Designing a nanobody against NATD1 from Triatominae

The target, Protein NATD1 from Triatominae (possibly one domain of it): MAAFLYKPLLRNLKLDVLQLQTKPLFLSSVLKGLIHDEEKHYFILKMPNGVAHVTYKKLNGVLDLNHTYVPEKFRGTGVAAALAKEVFDYCLRNGIHVKISCNYLERYYEAHSSFYQSIVV

The starting binder, a nanobody of 119 residues: EVQLVESGGGLVQPGGSLRLSCAASGFTYDNYVDSWVRQAPGKGLEWVSYITDSGRYTNYADSVKGRFTISRDNSKNTLYLQMNSLRAEDTASYYCARDDLDDPDLQVWGQGTLVTVSS

Folding the sequences together gives this model.
């Protein structure tokens, strides 16, 4: 039953939303909801029952990604990794250089550095 | 006491329009995201749209893009969802929700308003 999003990008599903999550399409739809609030310095990812976000400080045109906030109910569900991926992909796509001051994002980067090394200072 | 109250639901024919409202009261924090989430009978929750507190940044589910518009009037503390070109699959209870960005474990929901799209 629960072989949907629990694989590499995992999560649970019934767990607030039992069923209806076809693996790639539903996750893709949810995860494409990233908003970059340039005034408050937030990257915001919305799920049906909550939000997760990354905050940053802007220093000399570089975004210092300094905090990742994932509600406890999404812990172990792959939301943190999905958020990291969306933020790094966004910055790469837009040519935005980043510094990483958040432990989680640093570990994520180390595991995926071949994709993002061109934007990390 | 924080409260979100939805209104504007009802019965409408396919192709019709409705405007939902969500009145917010009692909130003291000012760093949040508002959203519309729906639940069709017998189904799970589906986010529909969300908007930042300033109203400047919005996003929509693919299933409603081009048909639904989220907005807010901060002078009235009210969130709106304009729903056009309604279809039978839009039949659901529609809830507004507020997420506190400074405490993301804190989320407040309204009681919901029923939209039925049927000939």
């Amino acid at each position: 039953m629960a072989a949907f999003l629990y694989k590499p990008l995992l999560r649970n599903l019934k767990l607030d939303v039992l069923q209806l999550q076809t693996k790639p399409l539903f996750l893709s739809s949810v995860l494409k909801g990233l908003i970059h609030d340039e005034e408050k310095h937030y990257f915001i990812l919305k799920m049906p029952n909550g939000v997760a976000h990354v905050t940053y400080k802007k220093l000399n045109g570089v975004l210092d990604l300094n905090h990742t906030y994932v509600p406890e109910k999404f812990r172990g569900t792959g939301v943190a990794a999905a958020l990291a991926k969306e933020v790094f992909d966004y910055c790469l796509r837009n040519g935005i250089h980043v510094k990483i001051s958040c432990n989680y994002l640093e570990r994520y980067y180390e595991a995926h550095s071949s994709f993002y090394q061109s934007i990390v200072v | 006491e924080v409260q979100l109250v939805e209104s504007g639901g009802g019965l409408v024919q396919p192709g019709g329009s409705l405007r939902l409202s969500c009145a917010a009261s009692g909130f003291t924090y000012d760093n949040y995201v508002d959203s519309w989430v729906r639940q069709a009978p017998g189904k799970g929750l589906e986010w529909v749209s969300y908007i930042t507190d300033s109203g400047r940044y919005t996003n929509y589910a693919d299933s409603v893009k081009g048909r639904f518009t989220i907005s807010r009037d901060n002078s009235k503390n009210t969130l709106y969802l304009q729903m056009n070109s309604l279809r039978a699959e839009d039949t659901a209870s529609y809830y507004c929700a507020r997420d506190d960005l400074d405490d993301p474990d804190l989320q407040v929901w309204g009681q919901g308003t029923l939209v039925t799209v049927s000939s």

Residues are numbered sequentially along each chain, with no antibody numbering scheme. The structures and binding outcomes described here are computational predictions, and none was measured.

The site lay mostly on the target's strands and the loops joining them. The nanobody's CDR1 sat by target K40, Y42 and I44. CDR2 followed the stretch from target G33 to K40, which includes the acidic run D37, E38 and E39. CDR3 reached from target K46 across V51 and H53 to Y69 and P71, while the framework met target P48. A script chose each change and applied it to the best design so far, called the incumbent.

1. The first mutant changed Q to N at position 107, in CDR3, and came out ahead in the prediction. The glutamine had rested against target N49, whereas asparagine, shorter by one methylene, hydrogen-bonded to that residue's backbone. The nanobody also settled differently, bringing framework V37 and W109 against target P48 and framework D62 into a salt bridge with target K32. The shorter amide may have let the framework draw closer, so the benefit need not have come from the hydrogen bond alone. This mutant became the incumbent.

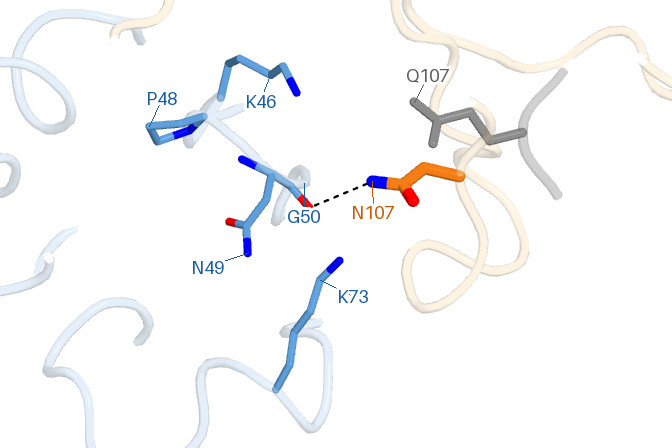
Q to N at binder position 107 near target K46, P48 and N49, with the old side chain in gray, the new one in orange and target residues in blue. Throughout, dashed lines are the polar contacts of just the one model drawn; the text goes by what most predictions agree on, which may be fewer bonds.

2. Changing T to N at position 58, in CDR2, was favored by the calculation. Both residues only grazed target I35. The differences appeared elsewhere: binder S35 gained a hydrogen bond to target K46, and binder W47 came against target M47. The contacts at 58 did not explain the gain, though an indirect effect on the shape of CDR2 was possible. N58 joined N107 in the incumbent.

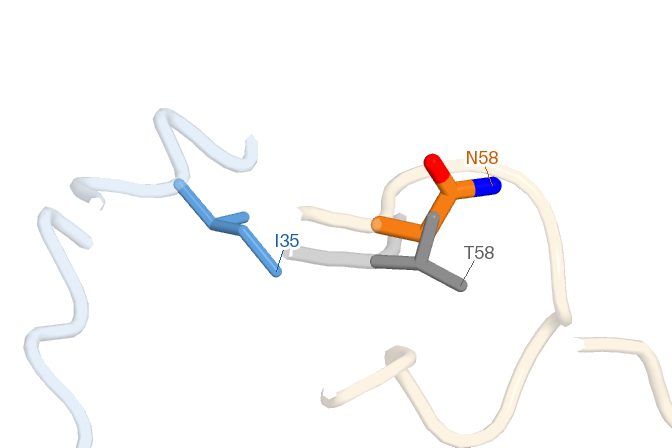
T to N at binder position 58, beside target I35.

3. Y to D at position 57, also in CDR2, was expected to hurt. The tyrosine had lain across target I35 and D37. Aspartate still reached I35 but put a negative charge close to D37, and binder W47 lost touch with target M47. Giving up a broad ring probably cost some packing, and an acid was an awkward neighbor for this acidic stretch. Y57 stayed.

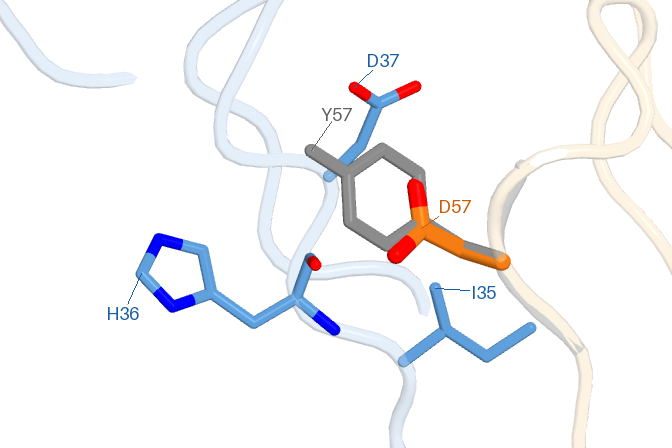
Y to D at binder position 57 near target I35, H36 and D37, with the old binder overlaid on the new pose.

4. With P to N at position 104, in CDR3, the mutant fell far behind in the prediction. Proline had leaned on target Y69. Asparagine kept that contact, reached target P71 and hydrogen-bonded to the backbone of target V51, but the nanobody moved and its W47 left target M47. Proline restricts the backbone, and that restraint may have mattered more to the loop than the added contacts. The change was dropped.

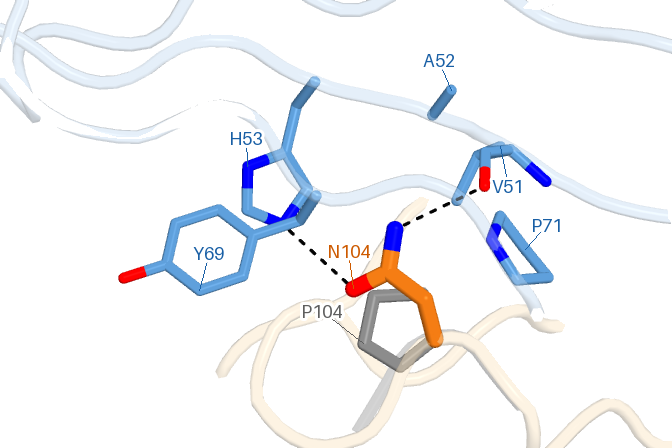
P to N at binder position 104, among target V51, H53, Y69 and P71.

5. The calculation strongly disfavored D to P at position 99, in CDR3. The aspartate had formed a salt bridge with target K46 and nestled against target G50 and V51. The mutant could not be placed reliably on the target, so its contacts were unknown. Proline both removes the charge and constrains the backbone, and either could have been responsible. The incumbent kept D99.

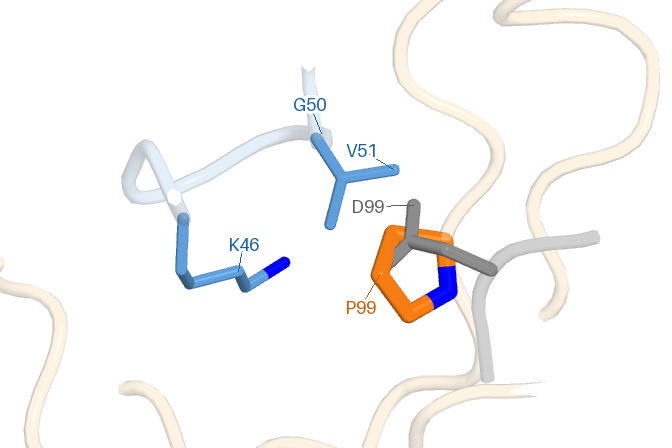
D to P at binder position 99, with the mutant overlaid on the earlier pose beside target K46, G50 and V51.

6. Y to H at position 57 was expected to hurt considerably. Histidine touched target I35 and D37, just as tyrosine had. Farther away, binder S35 lost its hydrogen bond and packing with target K46, and binder W47 parted from target G33, although binder L45 picked up target V17. The smaller, more polar ring may have supported the interface less well, but the local contacts did not account for so large a drop. Tyrosine remained.

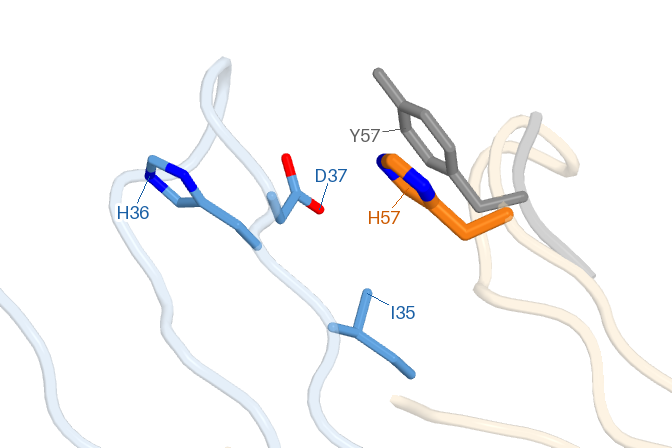
Y to H at binder position 57 near target I35, H36 and D37, with the old binder overlaid on the new pose.

7. A mutant with N to L at position 58 came out well behind in the prediction. Asparagine had brushed target I35, while leucine made no consistent contact with the target. The nanobody repositioned, and its S35 and W47 both lost their hold on target K46. Since asparagine had improved on threonine and leucine did much worse, this position probably acted through the nanobody's own structure, where a small polar residue suited it. N58 was retained.

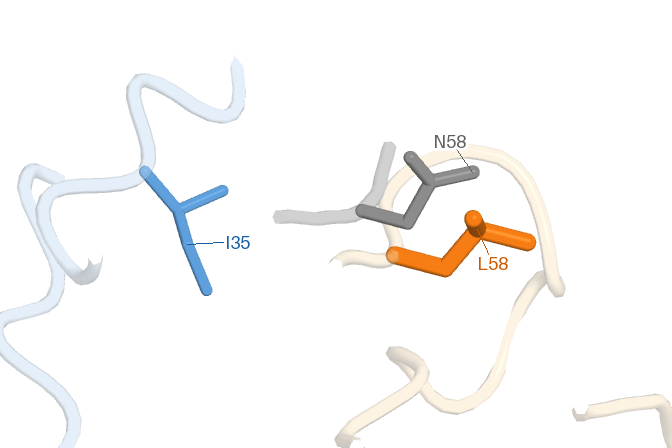
N to L at binder position 58, beside target I35.

8. N to L at position 31, in CDR1, was heavily disfavored by the calculation. The asparagine had hydrogen-bonded to target K40 and Y42, and with leucine no dependable model of the complex emerged. Leucine is similar in size but its side chain cannot donate or accept hydrogen bonds, which suggested that the polar amide helped locate CDR1. The incumbent was unchanged.

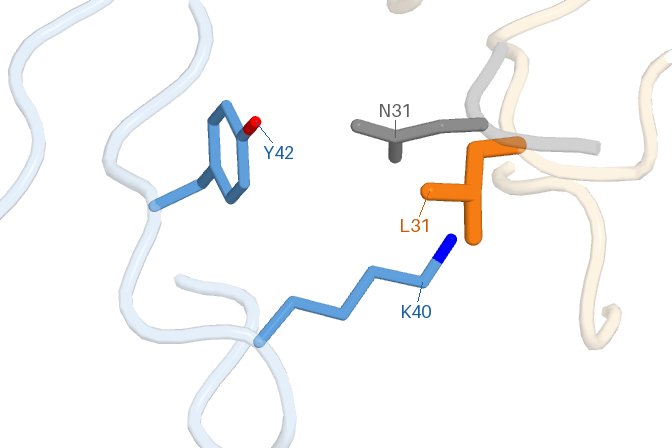
N to L at binder position 31, with the mutant overlaid on the earlier pose beside target K40 and Y42.

9. Changing P to A at position 104 left the mutant far behind in the prediction. Alanine touched target P71 in place of Y69, and the binding geometry changed. Binder D105 ended up near the like charge of target E72, binder S35 no longer rested on target K46, and binder W47 lost target M47 and P48. A small nonpolar side chain was thus no substitute, again pointing to proline's ring and its effect on the loop. P104 stayed.

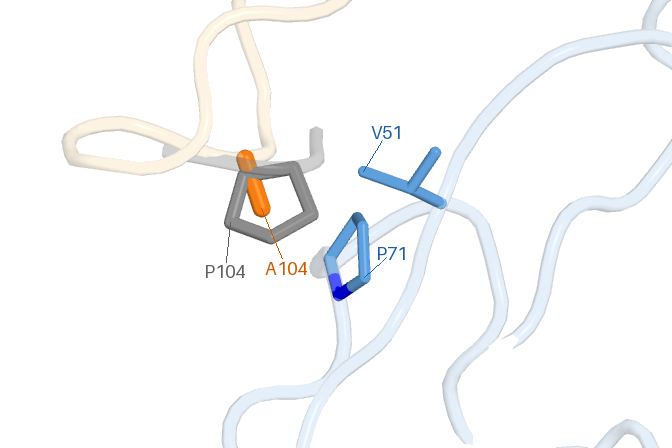
P to A at binder position 104 near target V51 and P71, with the old binder overlaid on the new pose.

10. D to S at position 53, in CDR2, was expected to do substantial harm. The aspartate had made a salt bridge with target K40, and the serine mutant gave no trustworthy bound arrangement. Serine is polar but short and neutral, so the result suggested that K40 needed a charged partner here. The change was not kept.

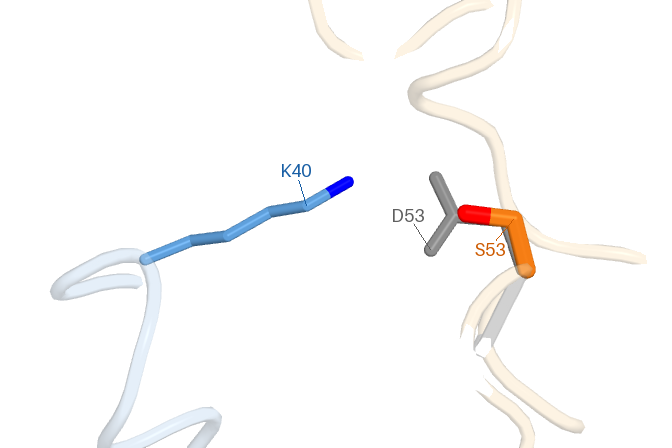
D to S at binder position 53, with the mutant overlaid on the earlier pose beside target K40.

11. The calculation came down hard against P to E at position 104. Where proline had met target Y69, glutamate spread over target V51, H53, Y69 and P71 and hydrogen-bonded to H53. However, binder D105 again sat near target E72, and binder W47 lost target M47. An amide, a methyl group and an acid had now all fared badly here, whatever they touched. The simplest inference was that proline held CDR3 in a useful shape, and it stayed in the incumbent.

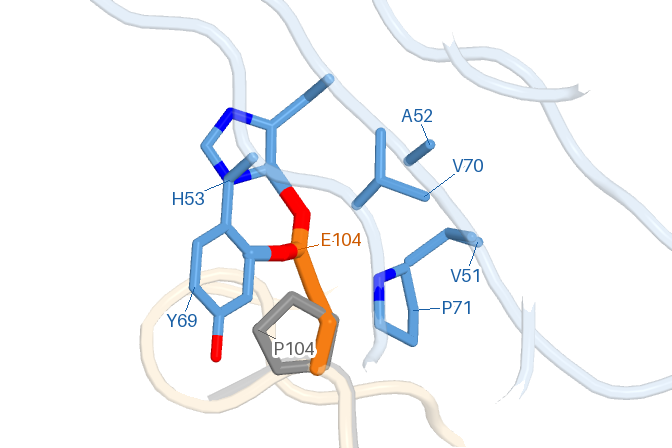
P to E at binder position 104 among target V51, H53, Y69 and P71, with the old binder overlaid on the new pose.

12. Y to T at position 50, in CDR2, came out ahead in the prediction. Tyrosine had hydrogen-bonded to the backbone of target G33, I35 and I44 and pressed against those residues and K46. Threonine touched only I35. Binder V33 also lost target I44, binder S35 its hydrogen bond to target K46, and binder W47 target M47. In exchange, binder T52 met target D37 and binder Y57 met target E38, although binder D53 now lay near the like charge of D37. The contacts alone did not explain the gain, but removing a bulky ring may have let CDR2 fit more comfortably along the acidic stretch. T50 was carried into the new incumbent.

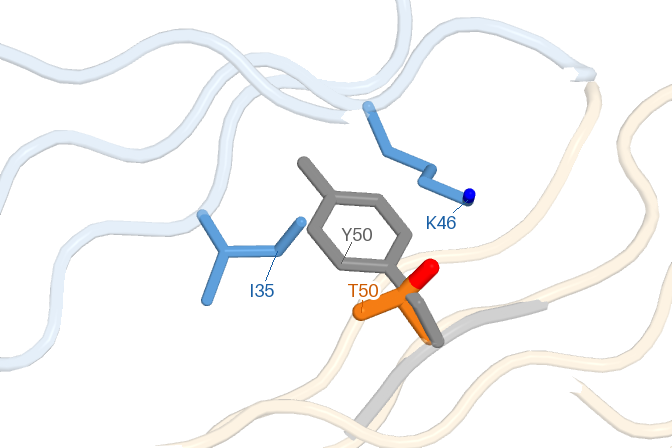
Y to T at binder position 50 near target I35 and K46, with the old binder overlaid on the new pose.

13. Y to R at position 57 was disfavored by the calculation. In this incumbent the tyrosine covered target D37, E38 and E39. Arginine traded that coverage for a salt bridge with E38. Taken with the aspartate and histidine mutants, this suggested that tyrosine's broad surface counted for more than charge of either sign. Y57 was kept.

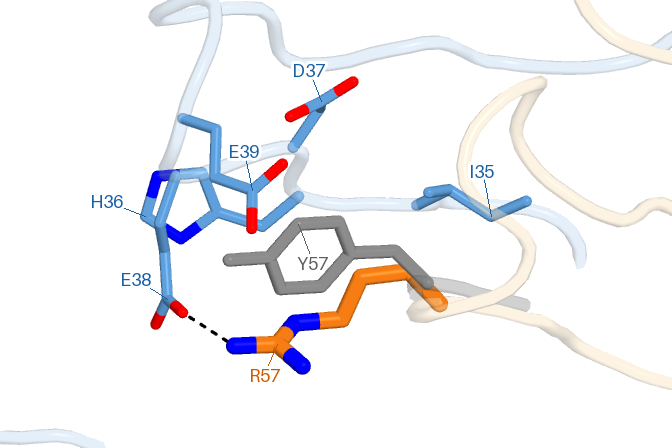
Y to R at binder position 57, beside target D37, E38 and E39.

14. Changing R to K at position 56, in CDR2, made essentially no difference to the prediction. Both side chains lay against target E39 and formed a salt bridge with it, so either long, positive residue appeared to serve. With nothing gained, the incumbent kept arginine.

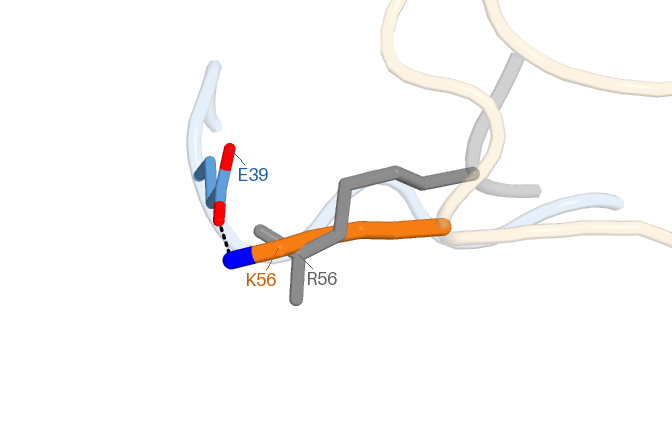
R to K at binder position 56, beside target E39.

15. N to L at position 31, this time in the incumbent carrying T50, finished far behind in the prediction. Leucine sat against target K40 and Y42 but could not reproduce asparagine's hydrogen bonds to them. The nanobody was displaced, and the backbone hydrogen bond between binder D30 and target K40 disappeared too. Filling the space was apparently not enough without the polar group, and N31 remained.

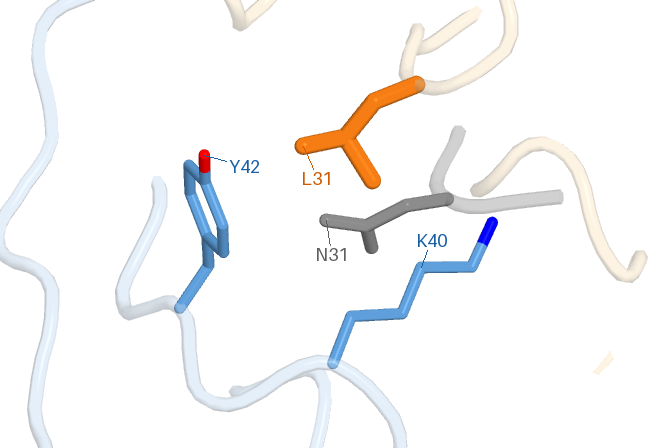
N to L at binder position 31, beside target K40 and Y42.

16. T to K at position 52, in CDR2, was expected to hurt. Threonine had rested against target D37. Lysine added a salt bridge to D37 and reached target I44, but also brought its positive charge near target K40. The nanobody adjusted its position, with its Y57 gaining target H36 and its N31 losing the hydrogen bond to target K40. Disturbing K40 probably outweighed the new ion pair. The incumbent kept T52.

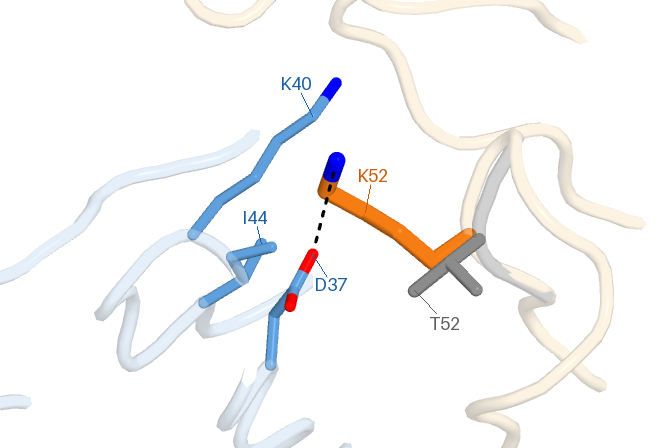
T to K at binder position 52 among target D37, K40 and I44, with the old binder overlaid on the new pose.

17. With R to F at position 56, the mutant came out behind in the prediction. Phenylalanine still lay against target E39 but could not form the salt bridge, and binder T52 lost contact with target D37. Because lysine had matched arginine, the positive charge was the likely missing ingredient. R56 stayed.

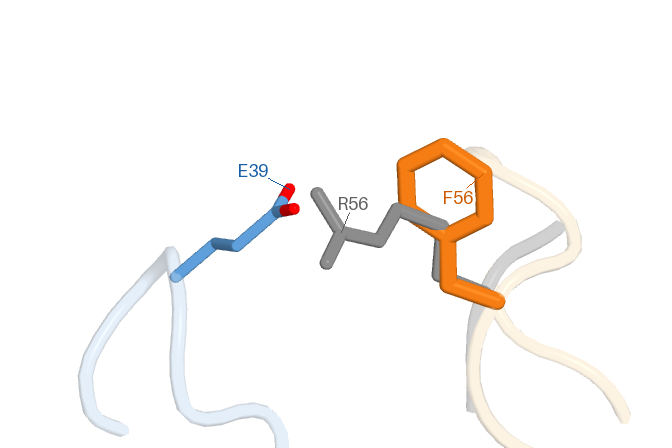
R to F at binder position 56, beside target E39.

The best design was the twelfth mutant, which combined Q to N at position 107, T to N at position 58 and Y to T at position 50. It came out far ahead of the start in the prediction, with a confidently modelled interface.

The final sequence: EVQLVESGGGLVQPGGSLRLSCAASGFTYDNYVDSWVRQAPGKGLEWVSTITDSGRYNNYADSVKGRFTISRDNSKNTLYLQMNSLRAEDTASYYCARDDLDDPDLNVWGQGTLVTVSS

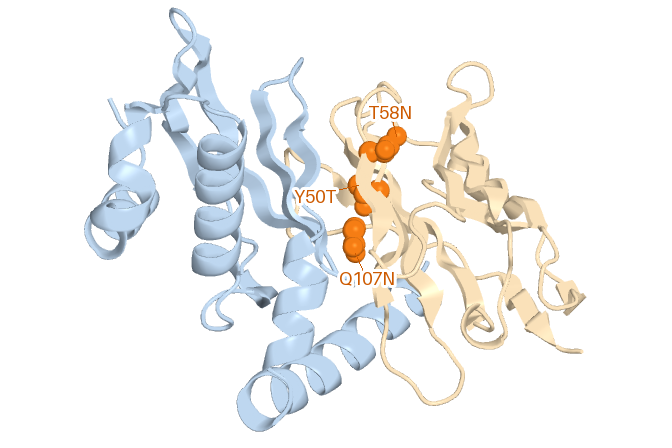
The final complex, with the target in pale blue, the binder in pale orange and the side chains that differ from the start as orange spheres.

Against this target, the predictions favored specific partners for its lysines. Target K40 was best served by an acid at binder position 53 and a hydrogen-bonding amide at 31, which also engaged target Y42. Target K46 was paired with binder D99, although that position was tested only with proline. Along the acidic stretch, the calculation preferred a positive residue at binder 56, tyrosine at 57 and threonine over lysine at 52. It also favored proline at 104 against target Y69, the smaller threonine at 50, and asparagine at 58 and 107. Binder L101 against target Y42, I44 and H53, and the framework around target P48, contributed packing in the final model but were never varied.

The predictions argued against replacing the partners of target K40 with serine or leucine, placing a positive charge beside that lysine, putting leucine at binder 58, or giving up binder Y57 or P104. Extra contacts were a poor guide by themselves: glutamate at 104 touched more of the target and fell far behind in the calculation, while threonine at 50 touched less and came out ahead.